Designing a minibinder for a DUF493 domain-containing protein

The target is a DUF493 domain-containing protein from the FCB group.

Target sequence: MQLDPNSTKDFFMIEGPSEIEYPCLWNFKIIGREEEHMRRAIAKIVGNSDYTLTFSNQSRHGKYRSLNLDMVVLDESHRLNIYEALRHHRSIQIVL

Starting binder: DELFELLDLAVEEGVISEETKALYRKAVRELKDGTFSGPSPALERSGYPGLNALIEEAWEELKSQ

Backbone model:
């Protein structure tokens, strides 16, 4: 039973953390309307860290597009901080 | 209409599940039908604030007409 998607120390943990070893290369998939605005937002959020942004796909009528953000994440807090910043930015509609 | 396009791309890219897509498509259909009574607690707790914000913006725009 998993009712707490936002908690890292959940209840029902078979073994605890995943087998992710940091630092590692991580892929964020990011969807938004304006590629240039998305690229500027990502540059601001990621800061001085090295990263790669590549085009992935666009919606049927071209109103939305997805980009792949590939960057090295240093630990879980770093990954989550980037994720939270991305998902709350007005230029970014959805992030994984 | 625009939200459906966003939801379709999100599923295609693996960002959301088909179940999540169905939840948000239902909300969008209710907005268009005028039967939307507000975000459900489950929808607000889904963990997709960007989608929830778009739903609320659409709802506010419809109420202002």
């Amino acid at each position: 039973m998993q009712l707490d998607p936002n908690s890292t120390k959940d209840f029902f943990m078979i073994e605890g953390p995943s087998e992710i070893e940091y630092p590692c290369l991580w892929n964020f998939k990011i969807i938004g309307r304006e590629e240039e605005h998305m690229r500027r937002a990502i540059a601001k959020i990621v800061g001085n860290s090295d990263y790669t942004l590549t085009f992935s796909n666009q919606s049927r009528h071209g109103k939305y597009r997805s980009l792949n953000l590939d960057m090295v994440v240093l630990d879980e807090s770093h990954r989550l901080n980037i994720y939270e910043a991305l998902r709350h930015h007005r230029s970014i509609q959805i992030v994984l | 209409d625009e939200l459906f396009e966003l939801l379709d791309l999100a599923v295609e890219e693996g960002v959301i599940s088909e179940e999540t897509k169905a939840l948000y498509r239902k909300a969008v259909r209710e907005l268009k039908d005028g039967t939307f009574s507000g975000p459900s607690p489950a929808l607000e707790r889904s963990g997709y604030p960007g989608l929830n914000a778009l739903i609320e913006e659409a709802w506010e725009e419809l109420k202002s007409q």

All structures and outcomes here are computed predictions, untested by experiment.

1. What is the expected affinity change on swapping the binder's glutamate 5 to arginine and glutamate 12 to tyrosine? Prediction: a decrease. Both sit in helix 1. Neither the start nor the variant has a reliably modelled position on the target, so contacts cannot explain the result. The starting design remains the current lead.

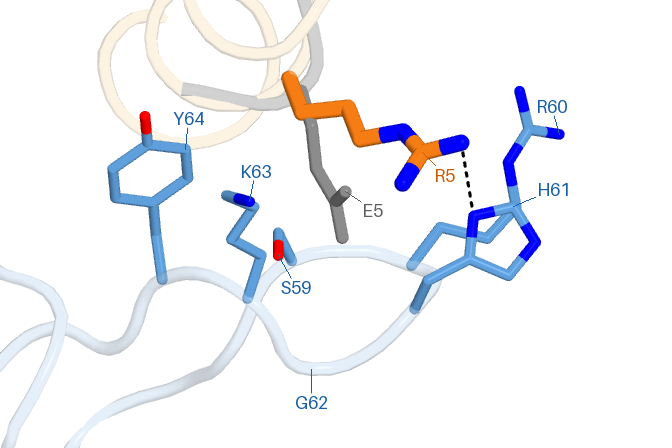
Glutamate 5 to arginine near target Ser59 through Tyr64, with the old side chain gray, the new one orange and target residues blue. Here and below, any dashes link polar atoms that lie close in one sampled model; some don't hold up in repeat predictions, and the text doesn't count them.

2. Verdict on glycine 14 to alanine? Prediction: beneficial. The binder now adopts a credible pose, with this loop residue grazing the target's Leu96. So light a contact explains little; alanine may instead help by stiffening the loop. This variant becomes the current lead.

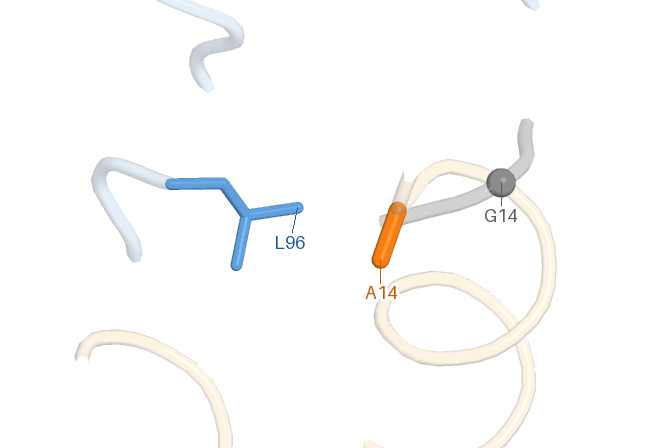
Glycine 14 to alanine beside target Leu96.

3. True or false: swapping glutamate 2 to leucine and glutamate 44 to arginine would improve binding. Prediction: true. In helix 1, Leu2 gives up a salt bridge to the target's Lys63 but lies against both Lys63 and Tyr64. In helix 3, Arg44 brushes the target's Phe11, where glutamate had no lasting contact. The binder's Glu5 also gains a hydrogen bond to the target's His61. Either swap could be responsible, and both are kept.

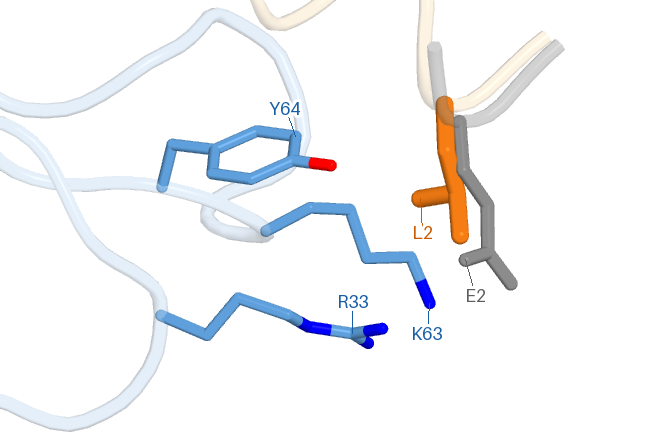
Glutamate 2 to leucine with target Arg33, Lys63 and Tyr64.

4. Would leucine 9 to phenylalanine make binding weaker or stronger? Prediction: probably neither. Leu9, in helix 1, rests against the target's Ile31, Asn57, Ser59, Tyr64 and Arg65. The larger ring also reaches Gln58 and Ser66, but the binder's Glu5 loses its hydrogen bond to the target's His61, perhaps cancelling the gain. The current lead keeps leucine.

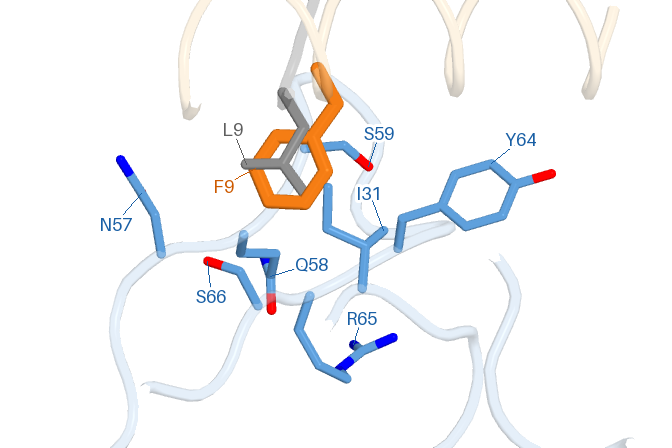
Leucine 9 to phenylalanine among target Ile31, Asn57 through Ser59 and Tyr64 through Ser66.

5. Will leucine 6 to isoleucine with leucine 9 to methionine let the binder engage more strongly? Prediction: no, far less strongly. In helix 1, Ile6 keeps the target's Tyr64, Gln93 and Ile94 and adds Ile31, while Met9 adds Gln58 and Ser66. These extra contacts do not explain the drop. Isoleucine's branching near the backbone or methionine's flexibility may carry a cost. Neither is kept.

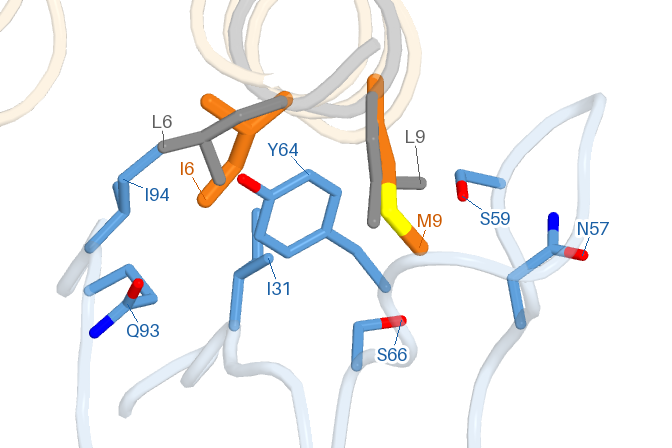
Leucine 6 to isoleucine and leucine 9 to methionine near target Ile31, Tyr64 and Ile94.

6. How is affinity expected to change with leucine 2 to glutamine and glutamate 13 to serine? Prediction: a large decrease. Glu13, in helix 1, lies against the target's Lys29 and hydrogen-bonds to Ser56, Asn57 and Ser66. Serine, probably too short, keeps only the Ser66 bond. Gln2 trades packing on the target's Tyr64 for a hydrogen bond, and the binder's Glu5 loses contacts with target residues His61 through Lys63. The blame may be shared, and the current lead stands.

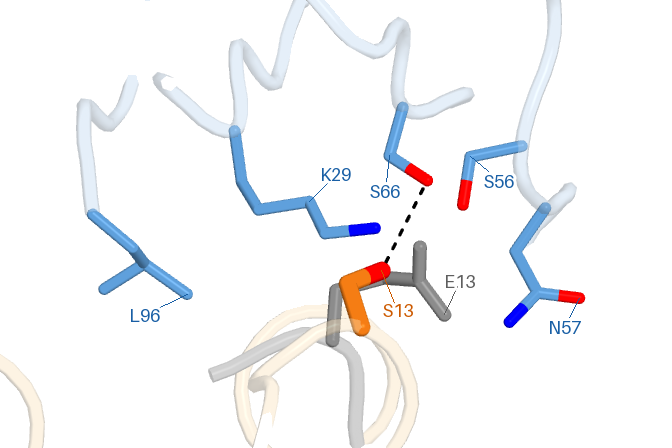
Glutamate 13 to serine with target Lys29, Ser56, Asn57 and Ser66.

7. Verdict on leucine 2 to aspartate with glycine 50 to alanine? Prediction: beneficial. Asp2 gives up packing on the target's Tyr64 but forms salt bridges with its positively charged Arg33 and Lys63. In helix 4, Ala50 meets the target's nonpolar Ile94 and Leu96, where glycine made no lasting contact, and may also steady the helix. Either swap could help, and both join the current lead.

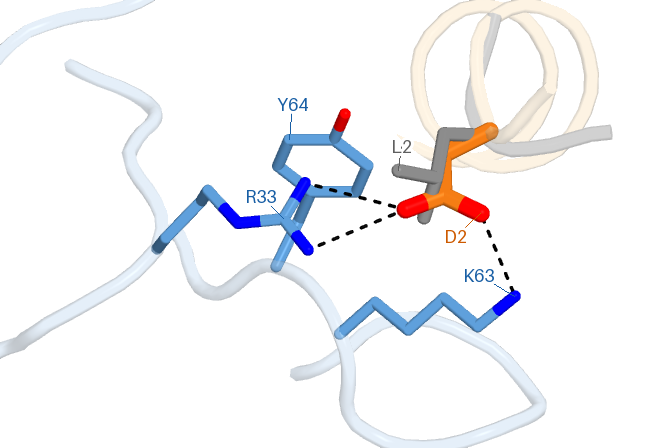
Leucine 2 to aspartate with target Arg33, Lys63 and Tyr64.

8. True or false: the glutamate 5 to lysine variant would outperform the current lead in binding. Prediction: false, it would fall far short. Glu5 hydrogen-bonds to the target's Ser59 and the backbone of His61, Gly62 and Lys63, and forms a salt bridge with Lys63. Lysine loses all of these, merely resting against His61 and Tyr64. This lone swap suggests that the target loop needs a hydrogen-bond acceptor and disfavors positive charge. Glu5 stays.

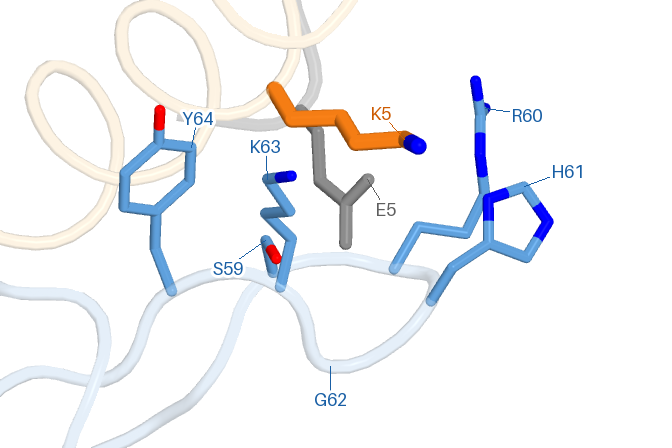
Glutamate 5 to lysine beside target Ser59 through Tyr64.

9. Would leucine 9 to aspartate with leucine 51 to glutamine weaken binding or strengthen it? Prediction: much weaker, most likely. The variant has no dependable pose. Burying a charge against the target's Ile31 and Tyr64 is probably costly, though replacing Leu51, which skims the target's Leu96 from helix 4, may also matter. Both leucines stay.

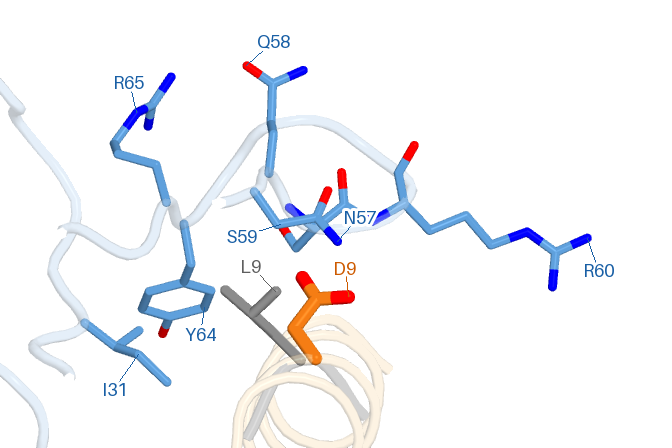
Leucine 9 to aspartate, overlaid on the earlier pose, near target Ile31, Asn57 and Tyr64.

10. Will leucine 9 to glutamine with tyrosine 48 to tryptophan tighten the binder's hold? Prediction: no, it loosens greatly. Again the model cannot place the binder with confidence. Even an uncharged polar group may suit Leu9's site poorly, while tryptophan may be too bulky in the loop where Tyr48 meets the target's Leu96. The current lead is unchanged.

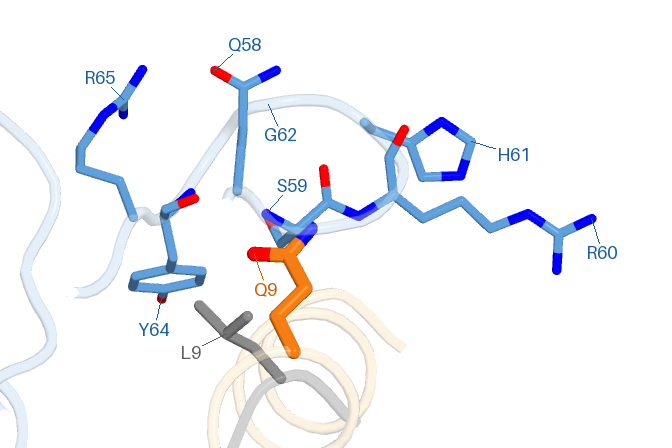
Leucine 9 to glutamine, overlaid on the earlier pose, near target Gln58 through Gly62, Tyr64 and Arg65.

11. What affinity change is expected from glutamate 5 to arginine with leucine 9 to valine? Prediction: a large decrease. No reliable pose remains. Arginine, like lysine, cannot accept the hydrogen bonds that Glu5 receives from the target loop, and valine may be too small to fill Leu9's place. Neither is carried forward.

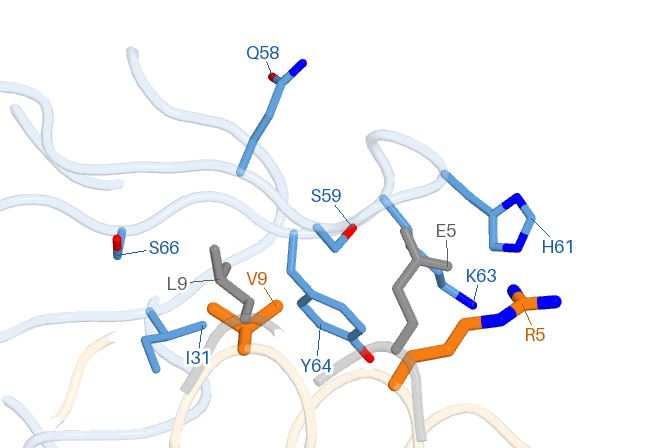
Glutamate 5 to arginine and leucine 9 to valine near target Ile31, Ser59, His61, Lys63 and Tyr64.

12. Verdict on glutamate 5 to glutamine with leucine 54 to valine? Prediction: neutral. Gln5 loses the salt bridge but keeps hydrogen bonds to the target's Ser59 and His61 backbone. In helix 4, Val54 touches the target's Ile94 as leucine did. The pose moves, and the binder's Asp2 loses its salt bridge to the target's Arg33. The tie suggests that accepting hydrogen bonds matters more at position 5 than carrying a negative charge. The current lead stands.

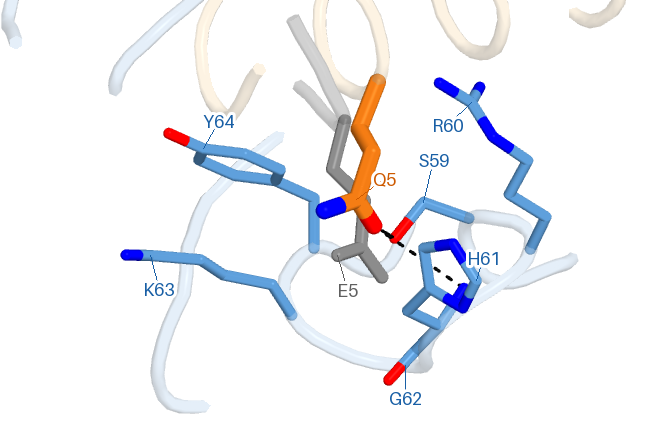
Glutamate 5 to glutamine beside target Ser59 through Tyr64.

13. True or false: alanine 14 to tyrosine with tyrosine 48 to phenylalanine would bind better than the current lead. Prediction: false, far worse. Tyr14 presses on the target's Leu96, which alanine only grazed, while Phe48 loses steady contact with it. The binder's Leu6 also leaves the target's Ile31. The new ring may crowd the site, or Tyr48's hydroxyl may matter. Both swaps are dropped.

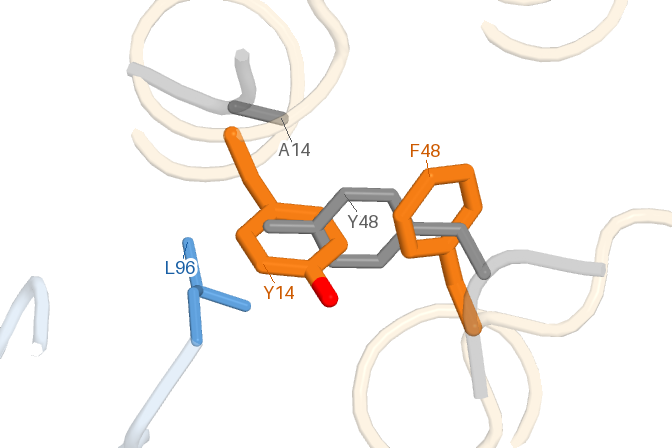
Alanine 14 to tyrosine and tyrosine 48 to phenylalanine around target Leu96.

14. Would glutamate 12 to lysine with leucine 51 to methionine bind weaker or stronger? Prediction: weaker, most likely. Lys12 reaches the target's Asn57, where glutamate had no regular partner, and Met51 meets the target's Leu96 more fully. However, the binder shifts, its Glu13 no longer packing against Asn57 nor its Leu6 against the target's Ile31. The new contacts may come at the expense of better ones. Neither swap is kept.

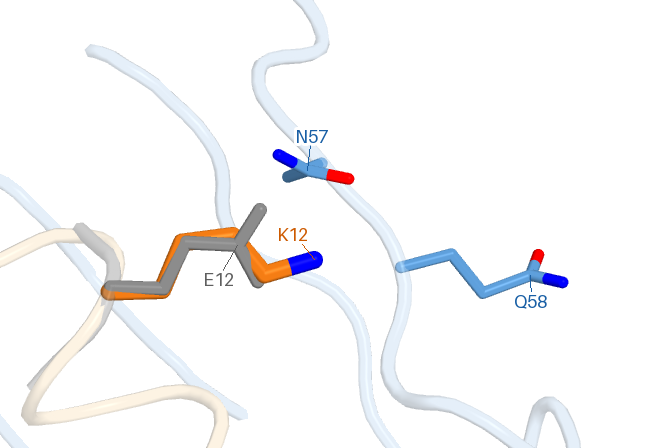
Glutamate 12 to lysine near target Asn57 and Gln58.

15. Will leucine 9 to glutamine with leucine 51 to methionine strengthen engagement? Prediction: no, it weakens greatly. Met51 again meets the target's Leu96, but Gln9 exchanges leucine's broad packing for a hydrogen bond to the target's Asn57. The pose changes, separating the binder's Asp2 from the target's Arg33 and breaking the binder's Glu13 hydrogen bond to Asn57. Both variants carrying Gln9 fare poorly, making it the likelier cause. The current lead stays.

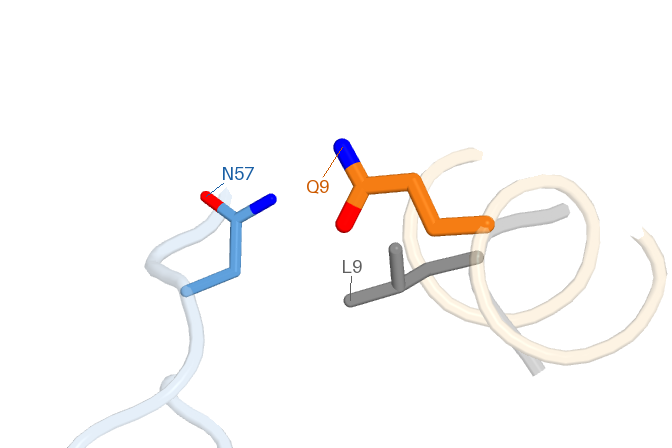
Leucine 9 to glutamine near target Asn57, with the old binder overlaid on the new pose.

16. What is the expected affinity change for leucine 9 to phenylalanine, now alongside Asp2 and Ala50? Prediction: an increase. The ring again keeps leucine's contacts and adds the target's Gln58 and Ser66. Although the binder's Leu6 leaves the target's Ile31, its Glu5 this time hydrogen-bonds to the target's His61. That may explain why a swap that tied in variant 4 helps here: its value appears to depend on the surrounding residues. This becomes the current lead.

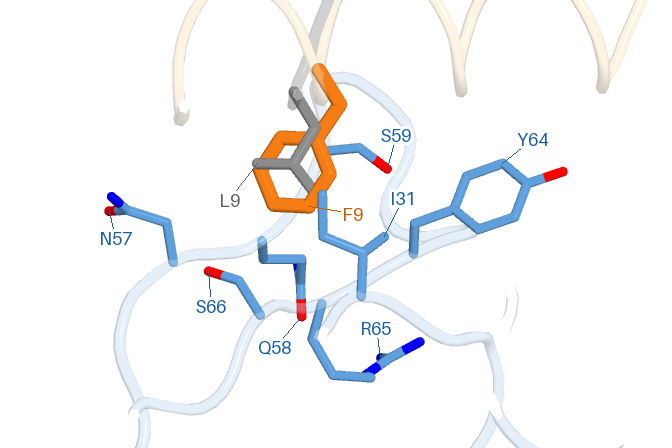
Leucine 9 to phenylalanine among target Ile31, Asn57 through Ser59 and Tyr64 through Ser66.

17. Verdict on glutamate 5 to tyrosine with glutamate 13 to arginine? Prediction: strongly detrimental. The binder no longer has a trustworthy pose. Tyrosine probably cannot reproduce Glu5's hydrogen bonds to the target loop, and arginine would put a positive charge where Glu13 now forms a salt bridge with the target's Lys29. Both glutamates stay.

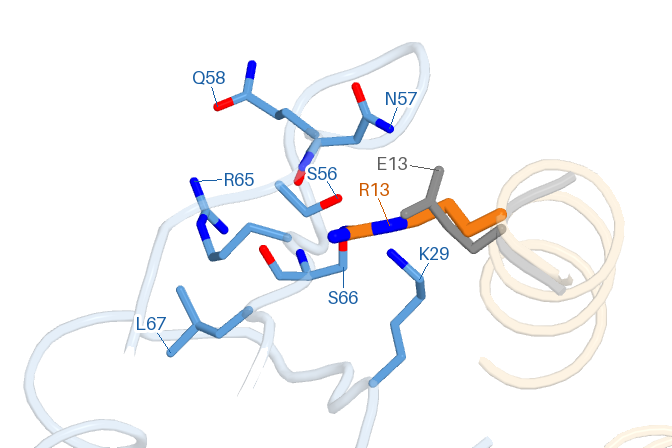
Glutamate 13 to arginine, overlaid on the earlier pose, near target Lys29, Ser56, Asn57 and Ser66.

18. True or false: leucine 6 to asparagine with leucine 54 to glutamine would improve binding. Prediction: false, it would be much weaker. Asn6 keeps the target's Tyr64 and Ile94 but loses Gln93, and Gln54 still touches Ile94. Both swaps put polar amides against a nonpolar surface, probably shedding water without compensating hydrogen bonds. Neither is kept.

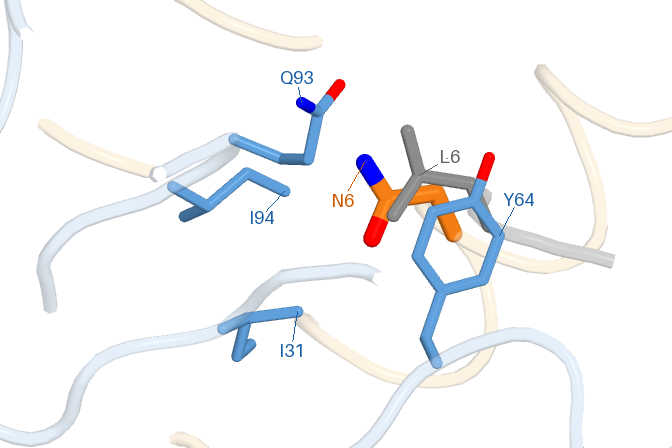
Leucine 6 to asparagine with target Ile31, Tyr64, Gln93 and Ile94.

Variant 16 is the best design overall, with a confidently modelled interface and far better predicted binding than the start. It carries Asp2, Phe9, Ala14, Arg44 and Ala50.

Final binder: DDLFELLDFAVEEAVISEETKALYRKAVRELKDGTFSGPSPALRRSGYPALNALIEEAWEELKSQ

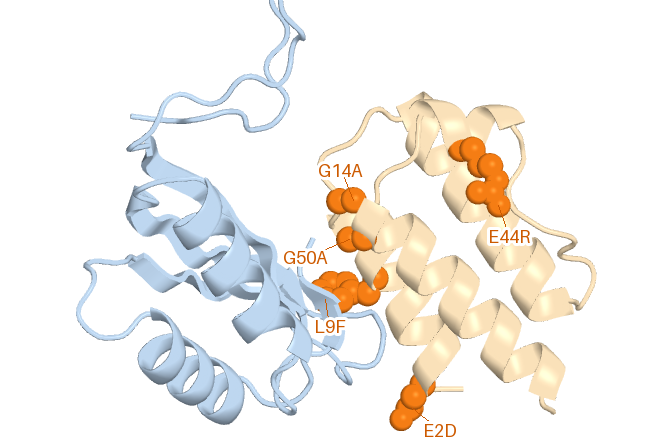
The final complex, with the target pale blue, the binder pale orange and side chains that differ from the start as orange spheres.

The predictions favor a binder whose helix 1 sets a nonpolar center between acidic side chains. At the center are Phe9, against the target's Ile31, Tyr64 and Asn57 through Ser59, and Leu6, against its Tyr64, Gln93 and Ile94. Position 5 needs a hydrogen-bond acceptor for the target loop from Ser59 to Lys63, with glutamate retained and glutamine apparently tolerated. Glu13 has the reach and charge for the target's Lys29, Ser56, Asn57 and Ser66. Asp2 complements the target's Arg33 and Lys63, although leucine also served there.

A second patch favors nonpolar contact: the binder's Tyr48, Ala50 and Leu51 cover the target's Leu96, and its Leu54 meets Ile94. The small Ala14 is favored over glycine in the loop after helix 1.

The predictions argue most directly against positive charge at binder position 5. With less certainty, because the swaps came in pairs, they disfavor polar or small residues at 9, short or basic ones at 13, bulk at 14, replacing Leu6 or Tyr48, and polar residues at 51 or 54. Extra contacts alone do not ensure better predicted binding.